Engineer: A glutamate in a loop of the target, a DUF5076 domain-containing protein from an unclassified Luteibacter, sits between CDR-H3 and CDR-L3 of this antibody Fv.

The target is: MKQQPIPEAAIEDEQAVEMLRVWIAKRRLHASIKIGMYRENKTVSIDEERAWGIILADTARHVSVALRDGYGLDAQDCLVAIRESFLKELDAPTSKADGTFVKKH

The starting design is: VH: QVQLVQSGAEVKKPGASVKVSCKASGFTDNIYPIHWVRQAPGQRLEWMGWIIPDSGKTIYDAKFQGRVTITRDTSASTAYMELSSLRSEDTAVYYCARRTDDEPGISVWGQGTLVTVSS VL: DIVMTQSPDSLAVSLGERATINCKSSQSLQGDYLKFNYLAWYQQKPGQPPKLLIYWAADRFSGVPDRFSGSGSGTDFTLTISSLQAEDVAVYYCKQSMKGYTFGGGTKVEIK

In silico complex, binder last:
Amino acid sequence: MKQQPIPEAAIEDEQAVEMLRVWIAKRRLHASIKIGMYRENKTVSIDEERAWGIILADTARHVSVALRDGYGLDAQDCLVAIRESFLKELDAPTSKADGTFVKKH
Amino acid sequence: QVQLVQSGAEVKKPGASVKVSCKASGFTDNIYPIHWVRQAPGQRLEWMGWIIPDSGKTIYDAKFQGRVTITRDTSASTAYMELSSLRSEDTAVYYCARRTDDEPGISVWGQGTLVTVSS
Amino acid sequence: DIVMTQSPDSLAVSLGERATINCKSSQSLQGDYLKFNYLAWYQQKPGQPPKLLIYWAADRFSGVPDRFSGSGSGTDFTLTISSLQAEDVAVYYCKQSMKGYTFGGGTKVEIK
């Protein structure tokens, strides 16, 4: 099985960085995460956890659009369902999070 | 060890064309753009365009649109920049450059190719 | 088009002292999404290609000595060499990548 392709925008932008890679493996979610992009850059005023909140929310919007385009679902209904499931899982997790991280430095 | 190696210096007359080569070696992937940047004597660097070797997609700066053609030969791991209708103002060192596989920023540069346009 | 203006045009600094180079852009280089600044700094020695020092305004490229630091945001950016070394004699360029690519006019750094 091939990895997901690198998006065209990430190919074209020489300053692009991969922030997150997610796999379903060994019956669990596994992630490689880049941290420090915000905490270590003094020119950026948004804190790291708030930046990650935005990144995750935009990922949810991307999933909703993909479900619309791929399966004809209503994108807003999908986003509502994703948000509800996300908040529920945060409050009462059904699985452990596993993964590694790479610091910027 | 990653590197970009360019063809040798050229002397051209006004109205001619020049084609500079840039051979890439040591990179894991050919998906990232090869940029072309020039620098006239004593002047700032000036971006001209890029090519993605895998797809052949190109983007040109508006200043060079219509005179520059960037191509590649994937079997030779080589990009080419051709500049036509040369004028004395085109006398410059021409560089190719790209990012590394792992870190942002245009950090791998060819050695430069001097193109001299004189009557 | 975004105009990039560097100051000073040249700078003479004693060995071990601080060198400060300024770069201004005609438009903000800070992105609306997640607030990154699309500004890089390059060093160029005679007869050599440029060498990348700093990207995203303040992030040192791998292998660049920590005496080089970048600061600023929006339209005003600074490169600082905290303790000038002999090998730091060069011309320094800023570059924007917010809209296309534009280099500054350069700042020549010399030893006093």

How do they meet?

Analyst: All structures and effects on binding here are computational predictions, not measurements. Numbering is sequential along each chain; antibody residues are marked heavy or light, and unmarked ones belong to the target.

Your glutamate, Glu14, forms a salt bridge with light Lys95. Heavy Lys57 pairs with Glu8 and Glu12, while heavy-chain side chains gather around Ile11. The light chain covers the loop containing Met37 and Tyr38, and the helix bearing Ile54 and Asp58. Each mutant is compared with the reference, the best design so far.

Engineer: Would the heavy Asp29Gly/light Asp59Thr mutant bind better or worse than the start?

Analyst: Neither; it is predicted to bind about the same. Heavy position 29 has no lasting contact either way. Light Thr59 gives up the salt bridge to Lys104 but still touches it and hydrogen-bonds to Asn41, suggesting that the charge is dispensable.

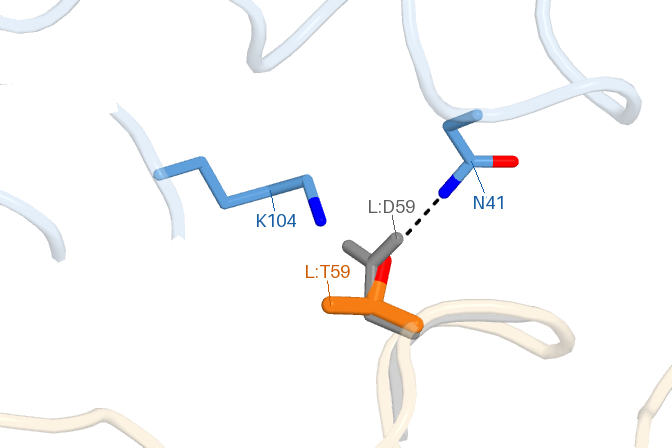
Light Asp59Thr beside Asn41 and Lys104, with the old side chain gray, the new one orange and target residues blue. Only one of the repeated predictions is pictured each time, with dashes for its possible hydrogen bonds; the text goes by what most predictions agree on, which may be fewer bonds.

Engineer: Tighter or looser binding after light Ala40Leu?

Analyst: Tighter, by prediction, and this becomes the reference. In CDR-L1, alanine makes no consistent contact, whereas leucine reaches Glu14 and Gln15, probably filling spare room. Glu14 gains hydrogen bonds from light Tyr42 and the heavy Ile106 backbone, though it loses that from light Tyr101. The light Trp56 backbone also bonds to Gln15.

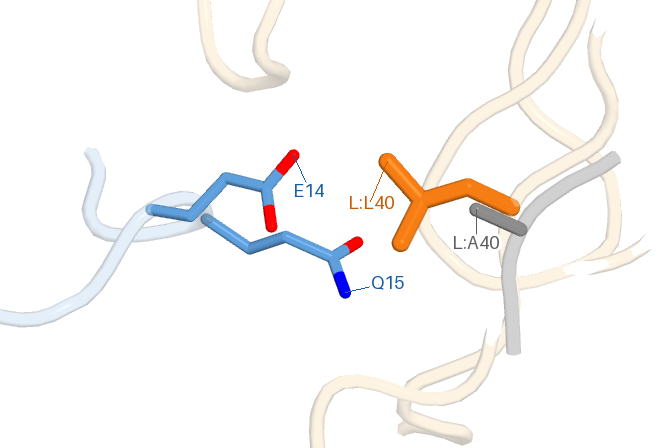
Light Ala40Leu with target Glu14 and Gln15.

Engineer: Would light Leu39Ile make the binder better?

Analyst: Probably not; predicted binding looks unchanged. Both isomers only graze Gln15, so moving the branch has little to act on.

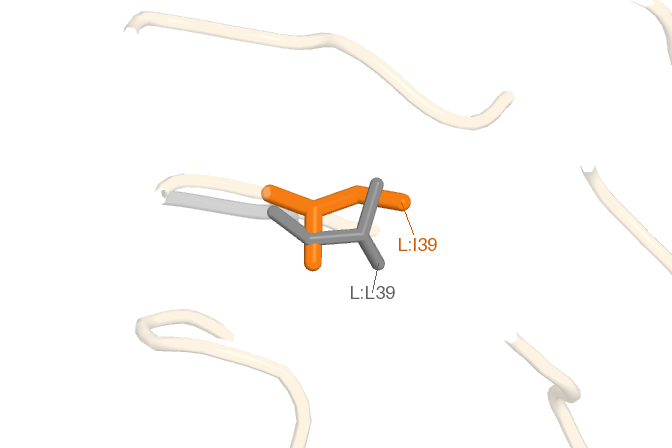
Light Leu39Ile, with no target residue near enough to draw.

Engineer: Does light Leu34Pro raise binding?

Analyst: It doesn't; computed binding is flat. Leucine lies against Tyr38, Ala51, Ile54 and Ile55, while proline keeps only Tyr38. That hydrophobic contact with the helix apparently matters less than its extent suggests.

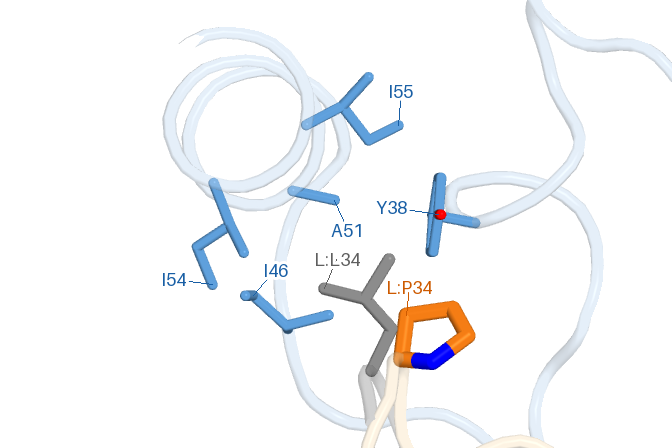
Light Leu34Pro with target Tyr38, Ile46, Ala51, Ile54 and Ile55.

Engineer: Should light Leu39Val be avoided?

Analyst: Not necessarily; it's predicted to be neutral. The shorter valine skims Gln15 just as leucine does, leaving little packing to lose.

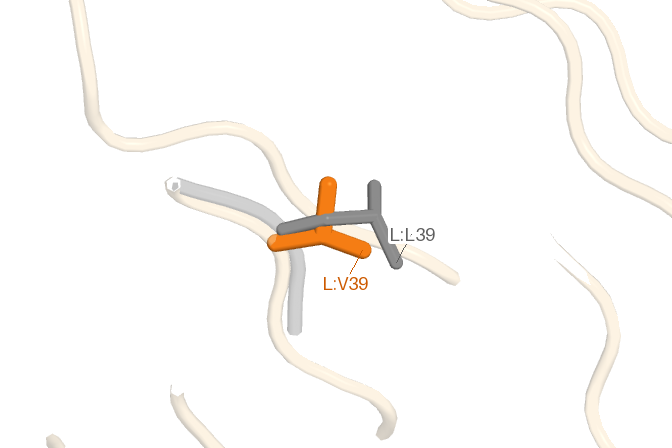
Light Leu39Val, with no target residue in drawing range.

Engineer: Would the light Leu34Asn mutant bind better or worse than the reference?

Analyst: About the same, as modelled. Polar asparagine abandons leucine's helix contacts and only brushes Tyr38. Like proline, it suggests that this position needs no large hydrophobic side chain.

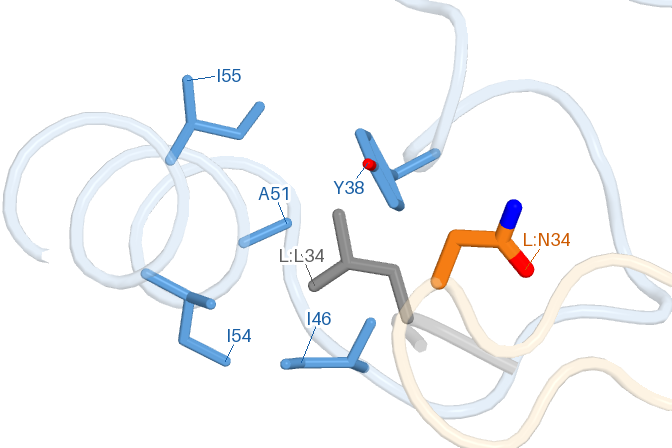
Light Leu34Asn with target Tyr38, Ile46, Ala51, Ile54 and Ile55.

Engineer: Tighter or looser after light Tyr38Ser?

Analyst: Neither, really, in the prediction. The ring has only glancing contact with Asp13 and Gln15, and serine still grazes Gln15. The ring seems to contribute little.

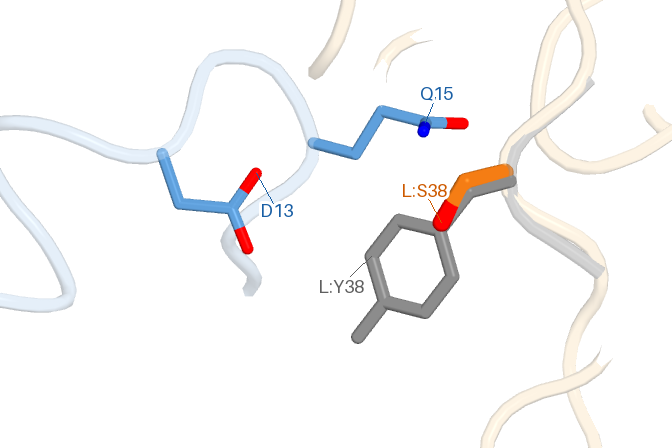
Light Tyr38Ser with target Asp13 and Gln15.

Engineer: Would light Phe36Val/Lys95Ile improve the binder?

Analyst: Probably not; modelled binding looks unchanged. Valine loses phenylalanine's packing against Met37, Asn41 and Val44 and scarcely reaches Tyr38. Isoleucine removes the salt bridge to Glu14, which gains a hydrogen bond from heavy His35 and packing from heavy Arg99 and heavy Pro104. That may compensate, but the substitutions' effects can't be separated.

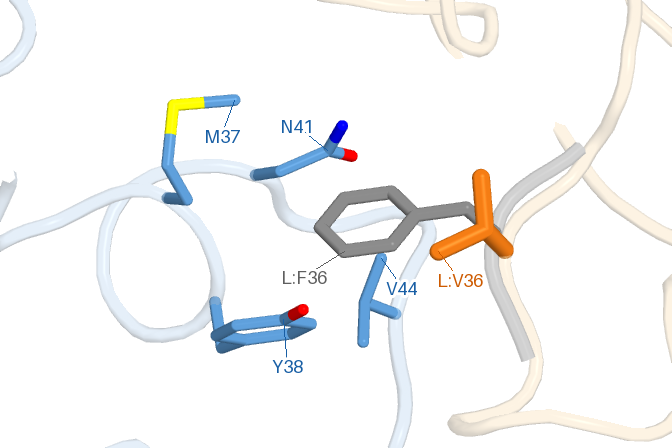
Light Phe36Val with target Met37, Tyr38, Asn41 and Val44.

Engineer: Say whether light Tyr33Arg raises binding.

Analyst: It does in the prediction, and it joins light Leu40 in the reference. Tyrosine rests against Ile54 and hydrogen-bonds to Asp58; arginine forms a salt bridge with Asp58 instead. The charge pairing seems to outweigh both the lost packing and the nearby positive charge of Arg61.

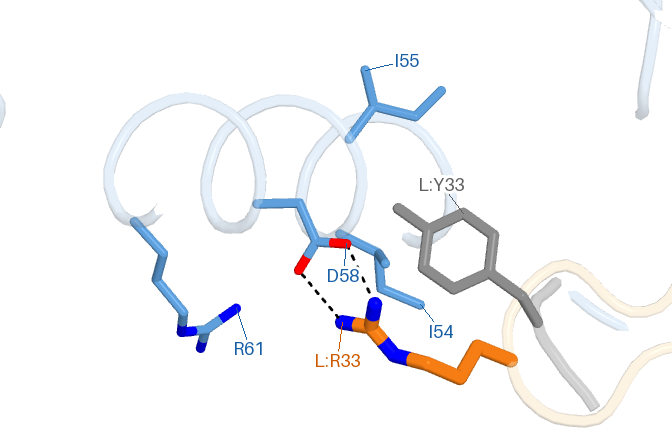
Light Tyr33Arg with target Ile54, Ile55, Asp58 and Arg61.

Engineer: Should light Phe36Leu/Asp59Phe be avoided?

Analyst: No, it boosts predicted binding, and both substitutions enter the reference. Light Leu36 keeps Met37 and Tyr38 but releases Asn41 and Val44. In CDR-L2, light Phe59 trades the Asn41 hydrogen bond and Lys104 salt bridge for packing against Met37, Glu40 and Asn41. Light Ala58 also meets Asn41. The pair may fit this loop more snugly, though neither earns the credit alone.

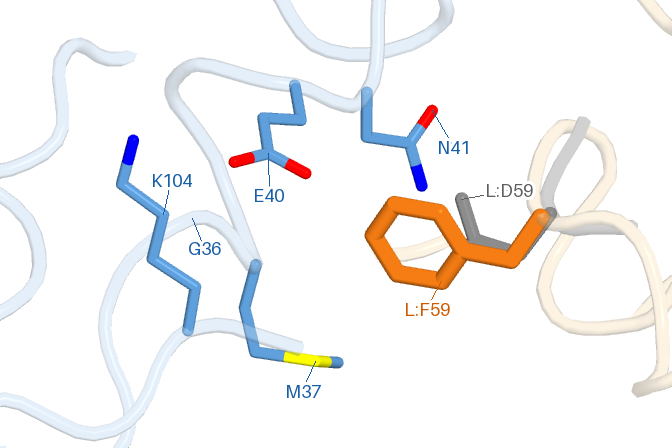
Light Asp59Phe with target Gly36, Met37, Glu40, Asn41 and Lys104.

Engineer: Would the heavy Trp50Phe mutant bind better or worse?

Analyst: Neither; expected binding is about the same. Either ring in CDR-H2 lies against Glu12, so the smaller aromatic appears sufficient.

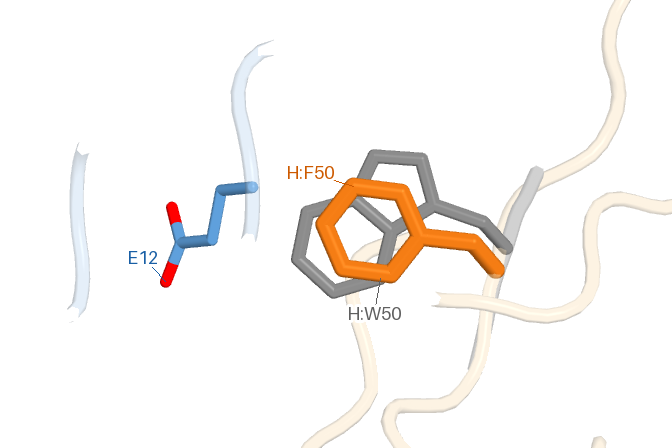
Heavy Trp50Phe with target Glu12.

Engineer: Tighter or looser after light Arg33Phe/Leu40Ala?

Analyst: Far looser, by prediction, so the reference stands. Phenylalanine meets Ile54 and Ile55 but cannot form the salt bridge to Asp58. Alanine withdraws from Glu14 and Gln15, and the heavy Ile106 backbone loses its bond to Glu14. Removing both earlier gains plausibly explains the drop, in unknown shares.

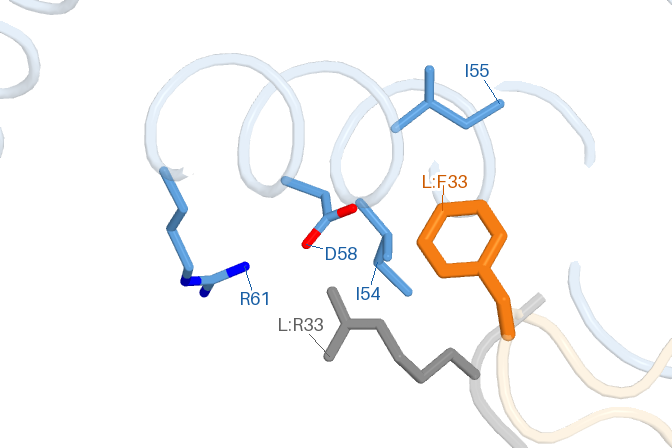
Light Arg33Phe with target Ile54, Ile55, Asp58 and Arg61.

Engineer: Would light Lys35Arg make the binder better?

Analyst: Probably not; the prediction looks unchanged. Both long, positive side chains lean on Ile46, and arginine finds no new charged partner.

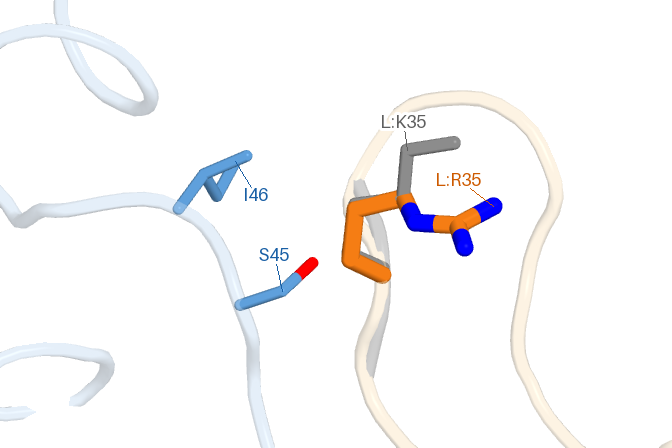
Light Lys35Arg with target Ser45 and Ile46.

Engineer: Does light Met98Leu raise binding?

Analyst: It doesn't; modelled binding is flat. Neither side chain at this CDR-L3 position consistently reaches the target.

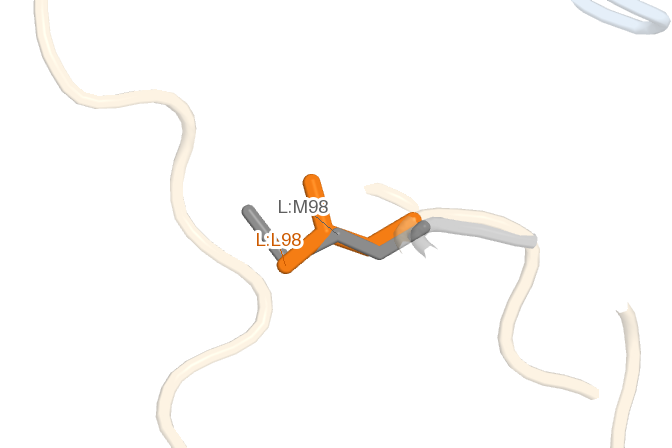
Light Met98Leu, with no target residue close enough to show.

Engineer: Should light Phe61Tyr be avoided?

Analyst: Not necessarily; its computed effect is neutral. This CDR-L2 ring makes no lasting target contact, with or without the hydroxyl.

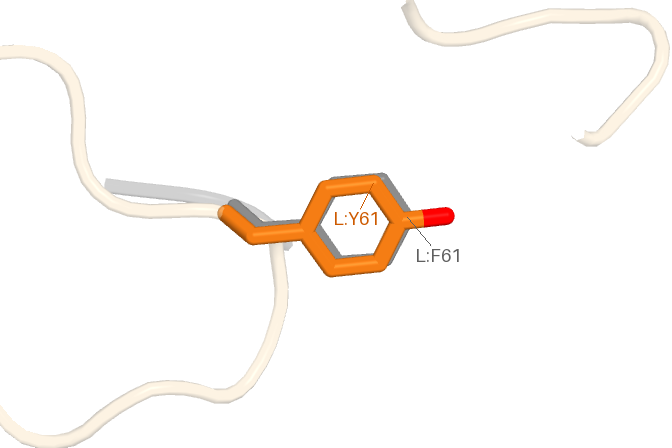
Light Phe61Tyr, with no target residue near enough to draw.

Engineer: Would the heavy Pro104Ile mutant bind better or worse?

Analyst: About the same, by prediction. Isoleucine in CDR-H3 keeps proline's contact with Gln15 and adds Val17, but heavy Arg99 loses its hydrogen bond to the Ala16 backbone. Gain and loss may cancel.

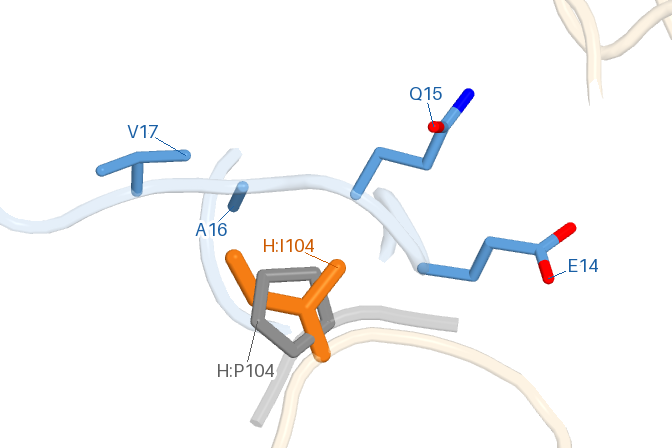
Heavy Pro104Ile with target Glu14, Gln15, Ala16 and Val17.

Engineer: Tighter or looser after light Leu39Phe?

Analyst: Neither, as modelled. Even an aromatic ring only grazes Gln15, as leucine, isoleucine and valine do, so size seems unimportant here.

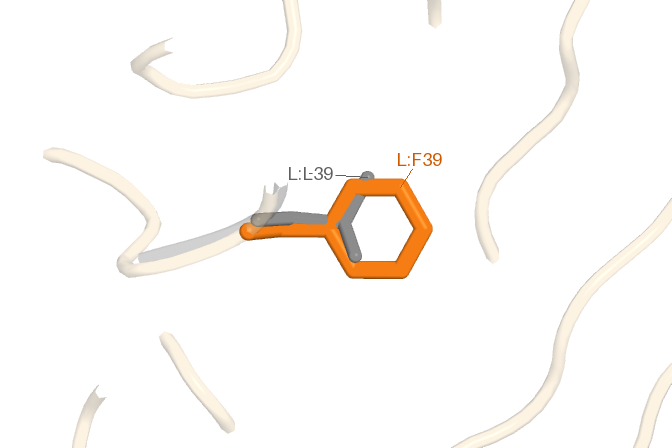
Light Leu39Phe, with no target residue in drawing range.

Engineer: Would light Lys95Arg improve the binder?

Analyst: Probably not; computed binding looks unchanged. Arginine preserves the salt bridge to Glu14. Light Tyr42 and light Tyr101 lose their contacts with that glutamate, apparently at little cost.

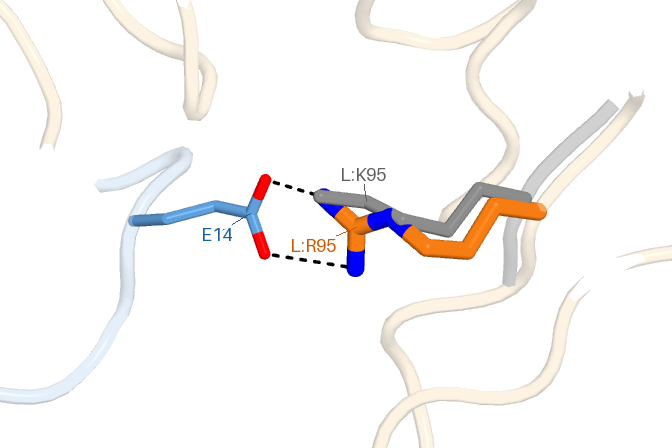
Light Lys95Arg with target Glu14.

Engineer: Which design comes out best?

Analyst: The one carrying light Tyr33Arg/Phe36Leu/Ala40Leu/Asp59Phe. It is predicted to bind far better than the start, with a confidently modelled interface.

Its sequence is: VH: QVQLVQSGAEVKKPGASVKVSCKASGFTDNIYPIHWVRQAPGQRLEWMGWIIPDSGKTIYDAKFQGRVTITRDTSASTAYMELSSLRSEDTAVYYCARRTDDEPGISVWGQGTLVTVSS VL: DIVMTQSPDSLAVSLGERATINCKSSQSLQGDRLKLNYLLWYQQKPGQPPKLLIYWAAFRFSGVPDRFSGSGSGTDFTLTISSLQAEDVAVYYCKQSMKGYTFGGGTKVEIK

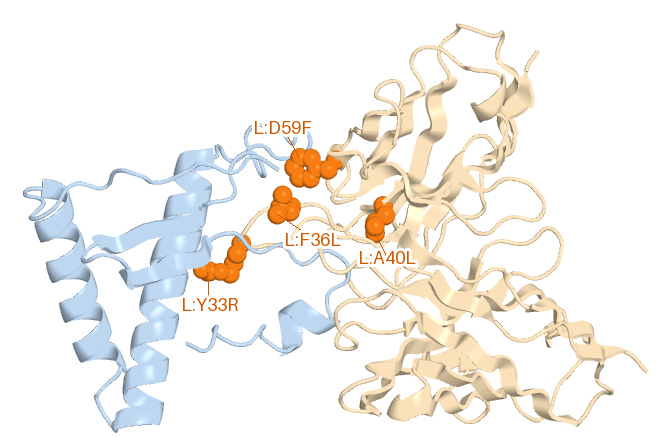
The whole final complex, with the target pale blue, the binder pale orange and side chains that differ from the start as orange spheres.

Engineer: So what does this target want from a binder?

Analyst: The predictions favor leucine at light 40 to fit against Glu14 and Gln15, and arginine at light 33 to pair with Asp58. Along the loop from Met37 to Asn41, they favor hydrophobic light Leu36 and light Phe59 together.

Around these, the modelled interface retains heavy Lys57 against Glu8 and Glu12, and heavy-chain packing around Ile11, though no mutant tests those directly. Either tryptophan or phenylalanine serves at heavy 50, and either lysine or arginine at light 95.

The substitutions tried at light 34, 35, 38, 39, 61 and 98 and heavy 104 offer no predicted gain. What the predictions warn against is giving up the positive charge at light 33 together with the bulk at light 40, even in exchange for more hydrophobic contact with the helix.